# Minibinder substitutions against Kribbella RaiA

The target was the ribosome-associated translation inhibitor RaiA from Kribbella.

Target sequence: MNTPVQLTVRGQVPEPDAKYAAGKVTQALNRLSTRVQHVHVVVSLGTNPANERPAAVEVEVVLDGSPLHVHATAATPAEAVDEAADRLRRQLSDVHDRSRSQRRIGAPRITVPVESEEDGDD

Starting binder sequence: PPPRRRRKKLSVMAQKRNDDPDRFYIAAMMANVEPDVPVKWRVVHGDYSRYTEAEARAAVRAVLARYGATAEIERDDNGNLSAEAIVLVVEQ

Folding the sequences together gives this model.
């Protein structure tokens, strides 16, 4: 895949699990690689012992100009990665079919509030 | 000079949770659509609560309204919800 996978790690996620996340997401996108414009994976591991699902994976993908988002939680980072990859594959099938067979007729035109902020994330 | 406004694409999604398919989380992503501005998608809203479908629909509308938008909510084959709009954002 020519588009690099951006990876963000939050908390004490073992390096092998972070690499596993990047690899699984790359594999899920492989058949659509020329249509992918952006890929960002966030892997998190919380420290709250009461949380039975402290691991989380978020995947942000832009495919054919359309954003996709996946989020999964699990007991371990590897499990959360597997769940996120499964959900990503399901969404990719749906978006792939839609972009081949459907045409979208116009987005609504809307005037935005002044305080909508893009610059807050820099 | 007057404040510049930029067209942005806003995509708001309510997705089934992996640990409970009857509950949803909310995410929203935004990108520049102008050809002379580098394209950058980013998450502008993430709410990983456990919403019922009715609550998720209300949350999607609330995120759209934050940007002065309304849009039809569509349901895909997996039961996930989405809405999108072109919005105008004041440049900083």

All structures and effects on binding were computed from a prediction model's view of the interface, and none was measured.

## The binder's strands, loops and helix

The first mutant combined three binder substitutions: Ser11 to Asn in the first strand, Met30 to Glu in the second, and Ala71 to Arg in a loop. Their predicted effect on binding was negative. Neither the starting design nor the mutant could be placed reliably on RaiA, so no contact explained the difference. The starting design remained the incumbent, the best design so far and the parent of the next mutant.

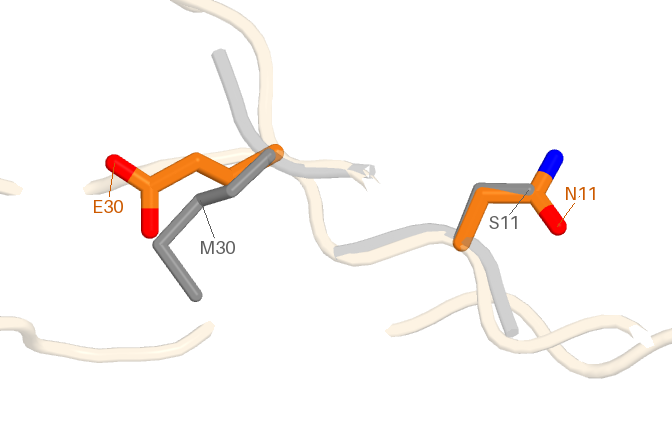
Binder Ser11 to Asn and Met30 to Glu, with old side chains in gray and new ones in orange; target residues, blue in close-ups, were too distant to draw. Here and below, any dashes link polar atoms that lie close in one sampled model; the description keeps to bonds found in a majority of the models.

Under Ala85 to Tyr, in the binder's fifth strand, predicted affinity for the target went down. A methyl group gave way to a large aromatic ring, but the binder's position stayed uncertain and the ring had no identifiable partner.

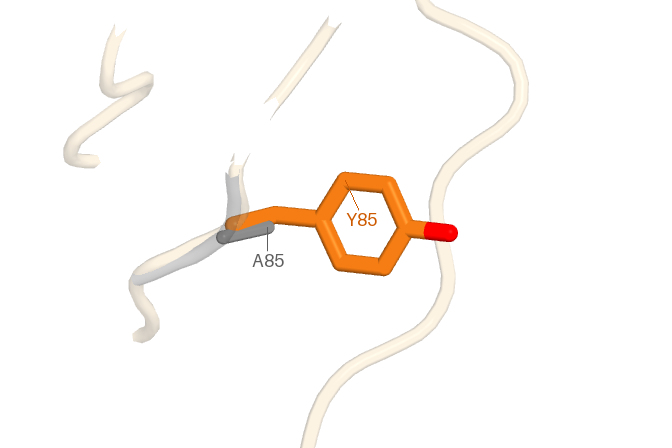
Binder Ala85 to Tyr, with no target residue near enough to draw.

With Ile86 to Glu, one residue along, the binder's modelled hold on the target loosened. Glutamate generally suits a strand less well than isoleucine and may have unsettled the fold, although there was no dependable complex to support that reading.

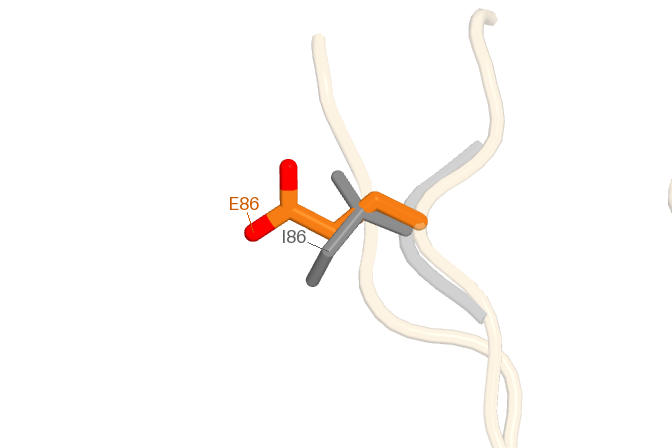
Binder Ile86 to Glu, with no target residue in drawing range.

Introducing Arg17 to Asp into a binder loop lowered predicted affinity. The substitution reversed a charge, but neither version settled on a site, so the loss could not be tied to any charged patch on RaiA.

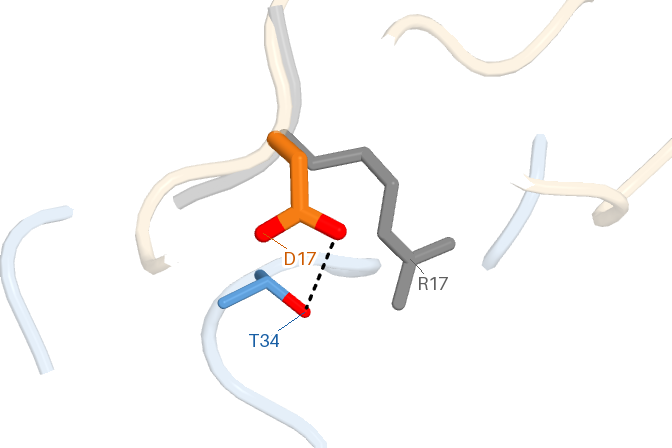
Binder Arg17 to Asp, shown with target Thr34.

The next mutant joined Asn18 to Asp, in the same loop, with Arg42 to Lys in the third strand and Val90 to Leu in the fifth. The computed effect on binding was negative. Only Asp18 altered the charge, but without a defined interface or separate mutants, none of the three could be blamed.

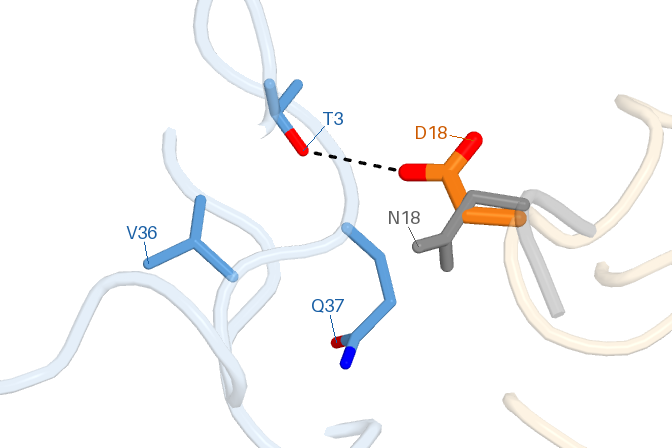
Binder Asn18 to Asp, shown with target Thr3, Val36 and Gln37.

Under Asn18 to Asp, Val43 to Ser and Asn78 to Asp together, expected affinity went down. The binder gained two negative charges in its loops and a small polar residue in its third strand. Its placement remained unresolved, and the three effects could not be separated.

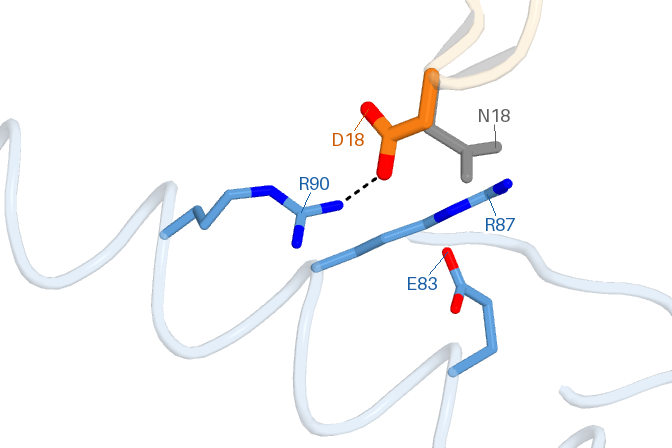
Binder Asn18 to Asp, shown with target Glu83, Arg87 and Arg90.

With Tyr67 to Arg, in the binder's helix, the predicted hold on the target was essentially unchanged. The arginine grazed target Val114 and Glu117 near the acidic C-terminus. A positive side chain would suit that region, but so faint a contact apparently added little, and the substitution was not kept.

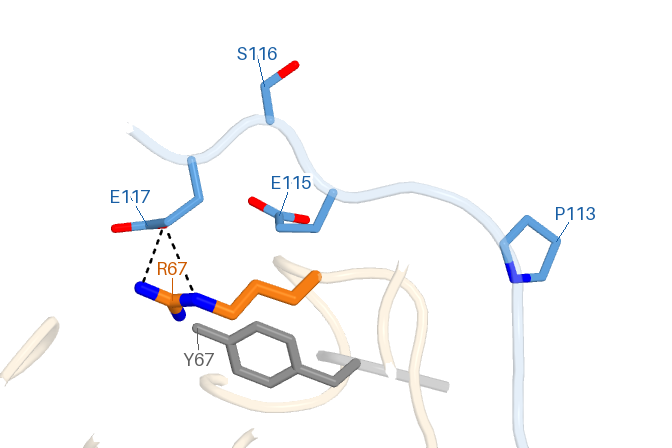
Binder Tyr67 to Arg, shown with target Pro113, Glu115, Ser116 and Glu117.

Introducing Thr70 to Trp into a binder loop lowered computed affinity. Tryptophan offers a broad surface for burial, but no credible binding arrangement emerged to show a use for it or to explain the decline.

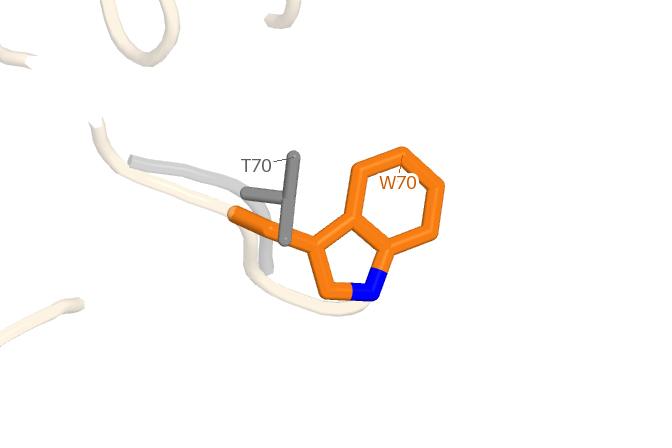
Binder Thr70 to Trp, with no target residue close enough to show.

Another mutant carried Trp41 to Arg and Asn78 to Tyr in the binder's loops, along with Tyr67 to Leu in its helix. The predicted effect on binding was negative. Two aromatic side chains were removed and another was added, and with the docking still uncertain, the cause stayed open.

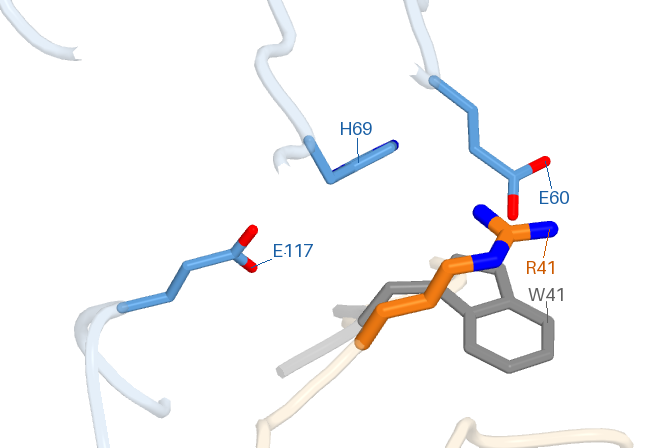
Binder Trp41 to Arg, shown with target Glu60, His69 and Glu117.

## The binder's first three strands

Under Arg42 to Val, in the third strand, modelled affinity went down. Valine usually favors strands, but trading a positive charge for it did not give the binder a clear site. The starting design was still the incumbent.

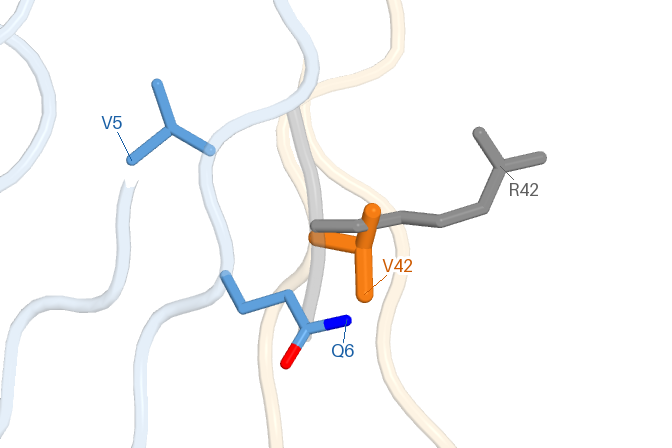
Binder Arg42 to Val, shown with target Val5 and Gln6.

With Val43 to Ser alone, the binder's predicted hold tightened, and this mutant became the incumbent. The binder now took up a defined position against the target strand carrying Pro67, His69 and His71. Ser43 itself only brushed target Glu60, too little to explain the gain directly, though a small polar residue may have been easier than valine to accommodate beside that carboxylate. The same substitution had lost in the company of Asp18 and Asp78, which suggested that one or both aspartates had masked its benefit.

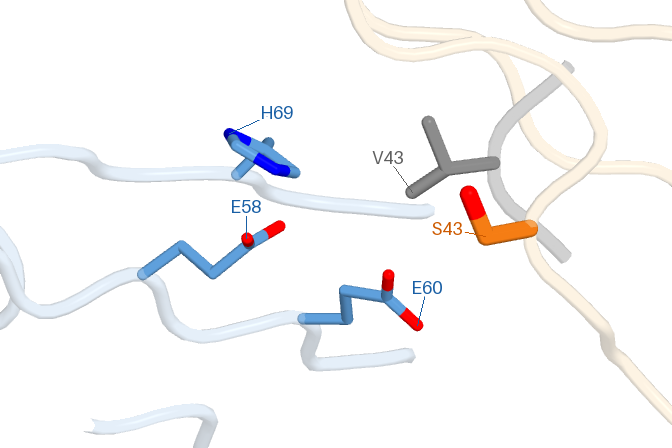
Binder Val43 to Ser, shown with target Glu58, Glu60 and His69.

Introducing Tyr25 to Arg into the binder's second strand sharply lowered predicted affinity. The tyrosine had lain against target His69, Val70 and His71, hydrogen bonding to the backbone of both histidines and to the side chain of His69. With arginine, the binder no longer had a reliable position. A flexible, charged chain probably could not replace a rigid ring that supplied both a packing surface and a well-placed hydroxyl.

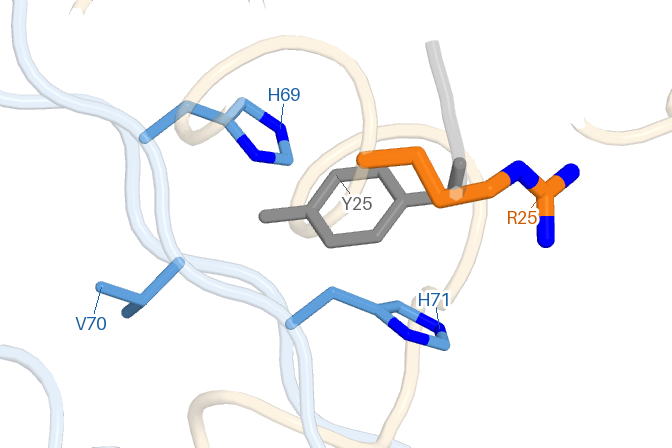
Binder Tyr25 to Arg, shown with target His69, Val70 and His71.

The computed effect of Tyr25 to Lys on binding was strongly negative. The tyrosine's contacts with the target histidines were again lost, along with any clear docking. Lysine, like arginine, can donate hydrogen bonds, so that ability alone seemed insufficient. Both replacements removed the ring and added a positive charge, and either change could have done the damage. Tyr25 stayed.

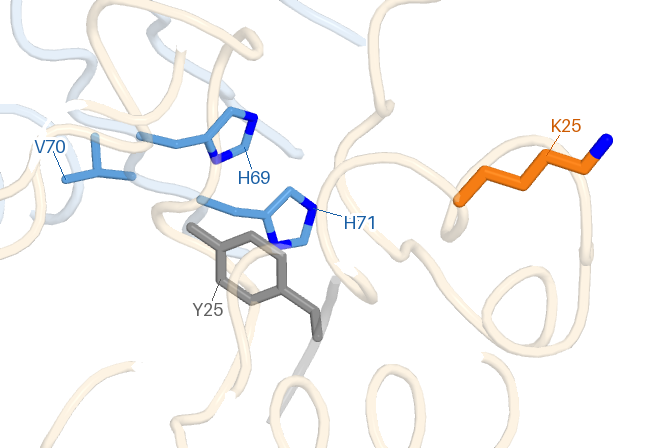
Binder Tyr25 to Lys, shown with target His69, Val70 and His71.

Under Ser11 to Val, in the binder's first strand, predicted affinity went up greatly. Serine had rested against target Pro67, and valine kept the same partner. The gain therefore probably came from the quality of the contact, since valine's methyl groups suit the nonpolar proline ring better than a hydroxyl does. Its branched shape may also have steadied the strand. Val11 joined Ser43 in the incumbent.

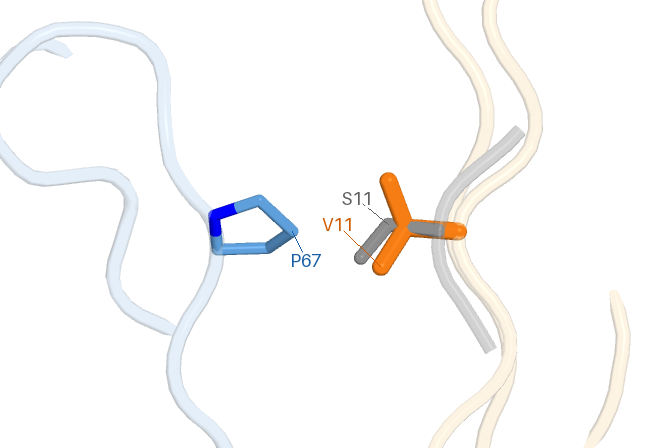
Binder Ser11 to Val, shown with target Pro67.

With Ser43 to Pro, the modelled hold loosened severely. Proline pressed against target Glu60, which serine had only skimmed, and the binder shifted on the target. Binder Met13 gained contact with target Leu68, while binder Asp76 came near the like charge of target Asp94. Proline lacks a backbone amide hydrogen and restricts the chain's geometry, so it may have distorted the third strand at a cost that closer packing could not repay. Ser43 was retained.

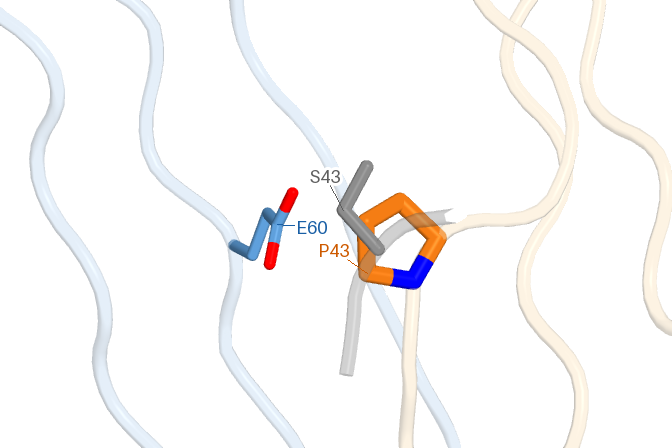
Binder Ser43 to Pro, shown with target Glu60.

## Polar contacts in the binder's loops and strands

Introducing Asn18 to His into the loop after the first strand kept predicted affinity about level. Like asparagine, histidine sat against target Ala72, Glu83 and Arg87 and hydrogen bonded to the backbone of Thr73. It added a hydrogen bond to target Arg53, but neighboring binder Asp19 lost its packing against Arg53 and its hydrogen bond to Thr73. The gains and losses plausibly cancelled, and the incumbent kept Asn18.

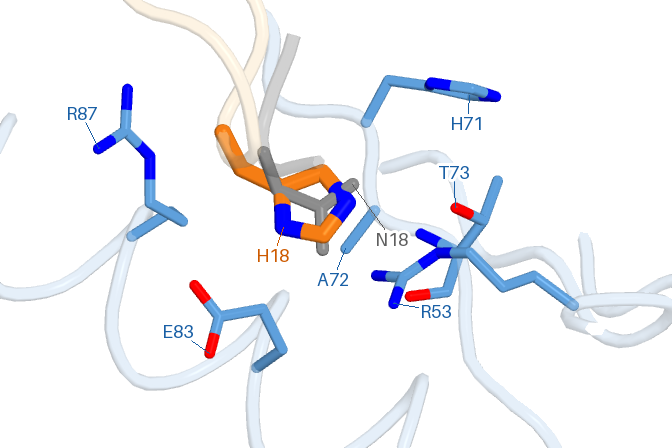
Binder Asn18 to His, shown with target Arg53, His71, Ala72, Thr73, Glu83 and Arg87.

The predicted effect of Gln15 to Asn, in the first strand, was positive. Both amides hydrogen bonded to the backbone of target His69, with asparagine doing so on a shorter side chain. Elsewhere, binder Met13 came into contact with target Leu68, and binder Met29 with target Pro67.

There were apparent costs as well. Binder Asp19 lost its salt bridge to target Arg53, and binder Trp41 left target His38. Target Asp94 lost a hydrogen bond from binder Asn78 and acquired binder Asp76 as a like-charged neighbor. The shorter amide may have let the strands sit together more snugly, but the Met13 and Asp76 changes had also appeared with Pro43, so neither decided the outcome alone. Asn15 was carried forward.

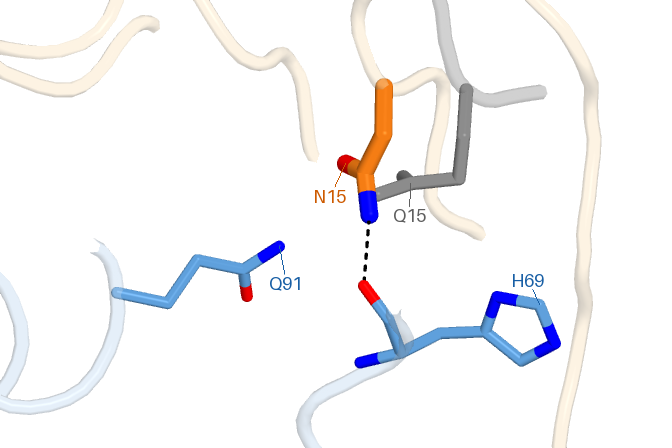
Binder Gln15 to Asn, shown with target His69 and Gln91.

Under the combination of Gly46 to Lys in the third strand, Asp77 to Gly in a loop and Val90 to Leu in the fifth strand, computed affinity went up. Gly46 had made no lasting contact, whereas Lys46 formed salt bridges with target Glu58 and Glu60. Asp77 had held a negative charge near target Asp94, and Gly77 removed that charge and hydrogen bonded to Asp94 through its backbone. Position 90 had no consistent target partner with either residue. Better charge matching at the two acidic sites was the likely explanation, although no substitution was tested alone. All three entered the incumbent.

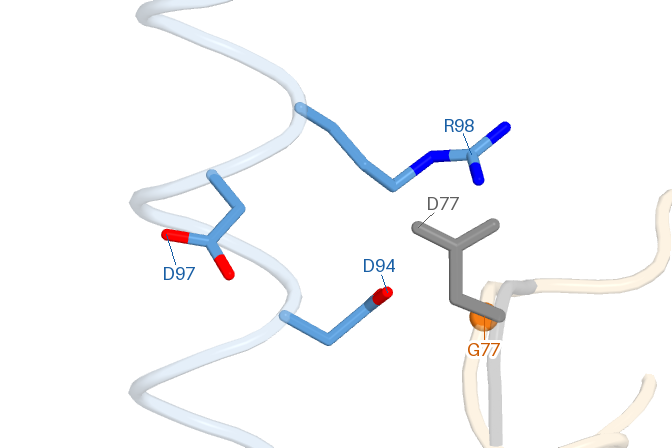
Binder Asp77 to Gly, shown with target Asp94, Asp97 and Arg98.

With Asn18 to Trp, the binder's predicted hold loosened drastically. In the incumbent, asparagine had fitted against target Ala72 and Arg87 while hydrogen bonding to the backbone of Thr73. The tryptophan mutant could not be placed with any certainty and was dropped. Since histidine had been tolerated, the site seemed able to take a small polar ring, while the larger, more hydrophobic indole probably could not fit and preserve the hydrogen bond.

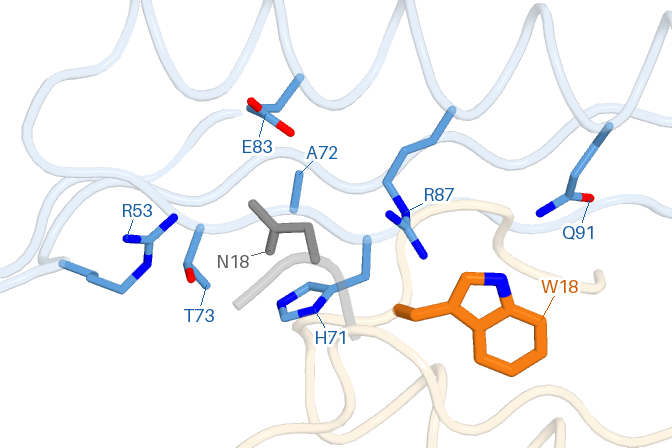
Binder Asn18 to Trp, shown with target Arg53, His71, Ala72, Thr73, Glu83, Arg87 and Gln91.

## The interface as a whole

The best design overall carried Ser11 to Val, Gln15 to Asn, Val43 to Ser, Gly46 to Lys, Asp77 to Gly and Val90 to Leu. It was predicted to bind far better than the starting design, through a confidently modelled interface.

Final binder sequence: PPPRRRRKKLVVMANKRNDDPDRFYIAAMMANVEPDVPVKWRSVHKDYSRYTEAEARAAVRAVLARYGATAEIERDGNGNLSAEAIVLVLEQ

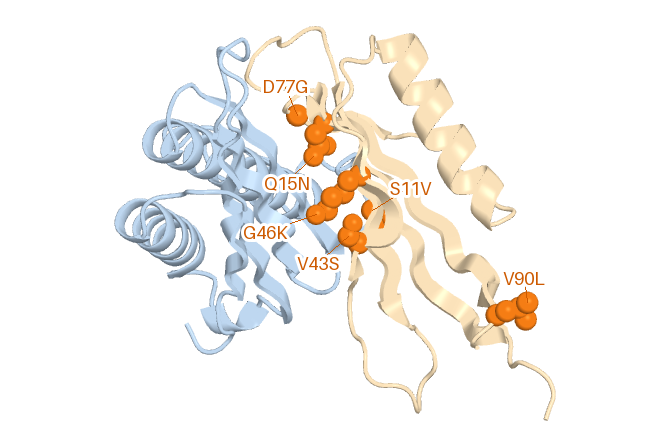
The whole final complex, with the target in pale blue, the binder in pale orange and side chains that differ from the start as orange spheres.

The predictions favored a binder built around the target strand from Pro67 to Thr73. Binder Tyr25 supplied an aromatic ring and hydrogen bonds at target His69 and His71, and the short amide of binder Asn15 reached the His69 backbone. Target Pro67 favored a small hydrophobic residue at binder position 11 and was also covered by binder Met13, Met29 and Trp41. At the other end, binder position 18 called for a compact hydrogen-bonding residue, Asn or His, against target Ala72, Thr73 and Arg87.

Near target Glu58 and Glu60, the favored arrangement had a small polar serine at binder position 43 and a positive lysine at 46, with binder Tyr48 also hydrogen bonding to Glu58. Beside target Asp94, it had glycine at binder position 77 in place of an acid. The support for Lys46 and Gly77 came only from a combined mutant, and the like-charge pairing of binder Asp76 with Asp94 remained untested.

The predictions argued most strongly against replacing binder Tyr25 with a flexible positive residue, putting proline into the strand at position 43, and crowding position 18 with a side chain as large as tryptophan.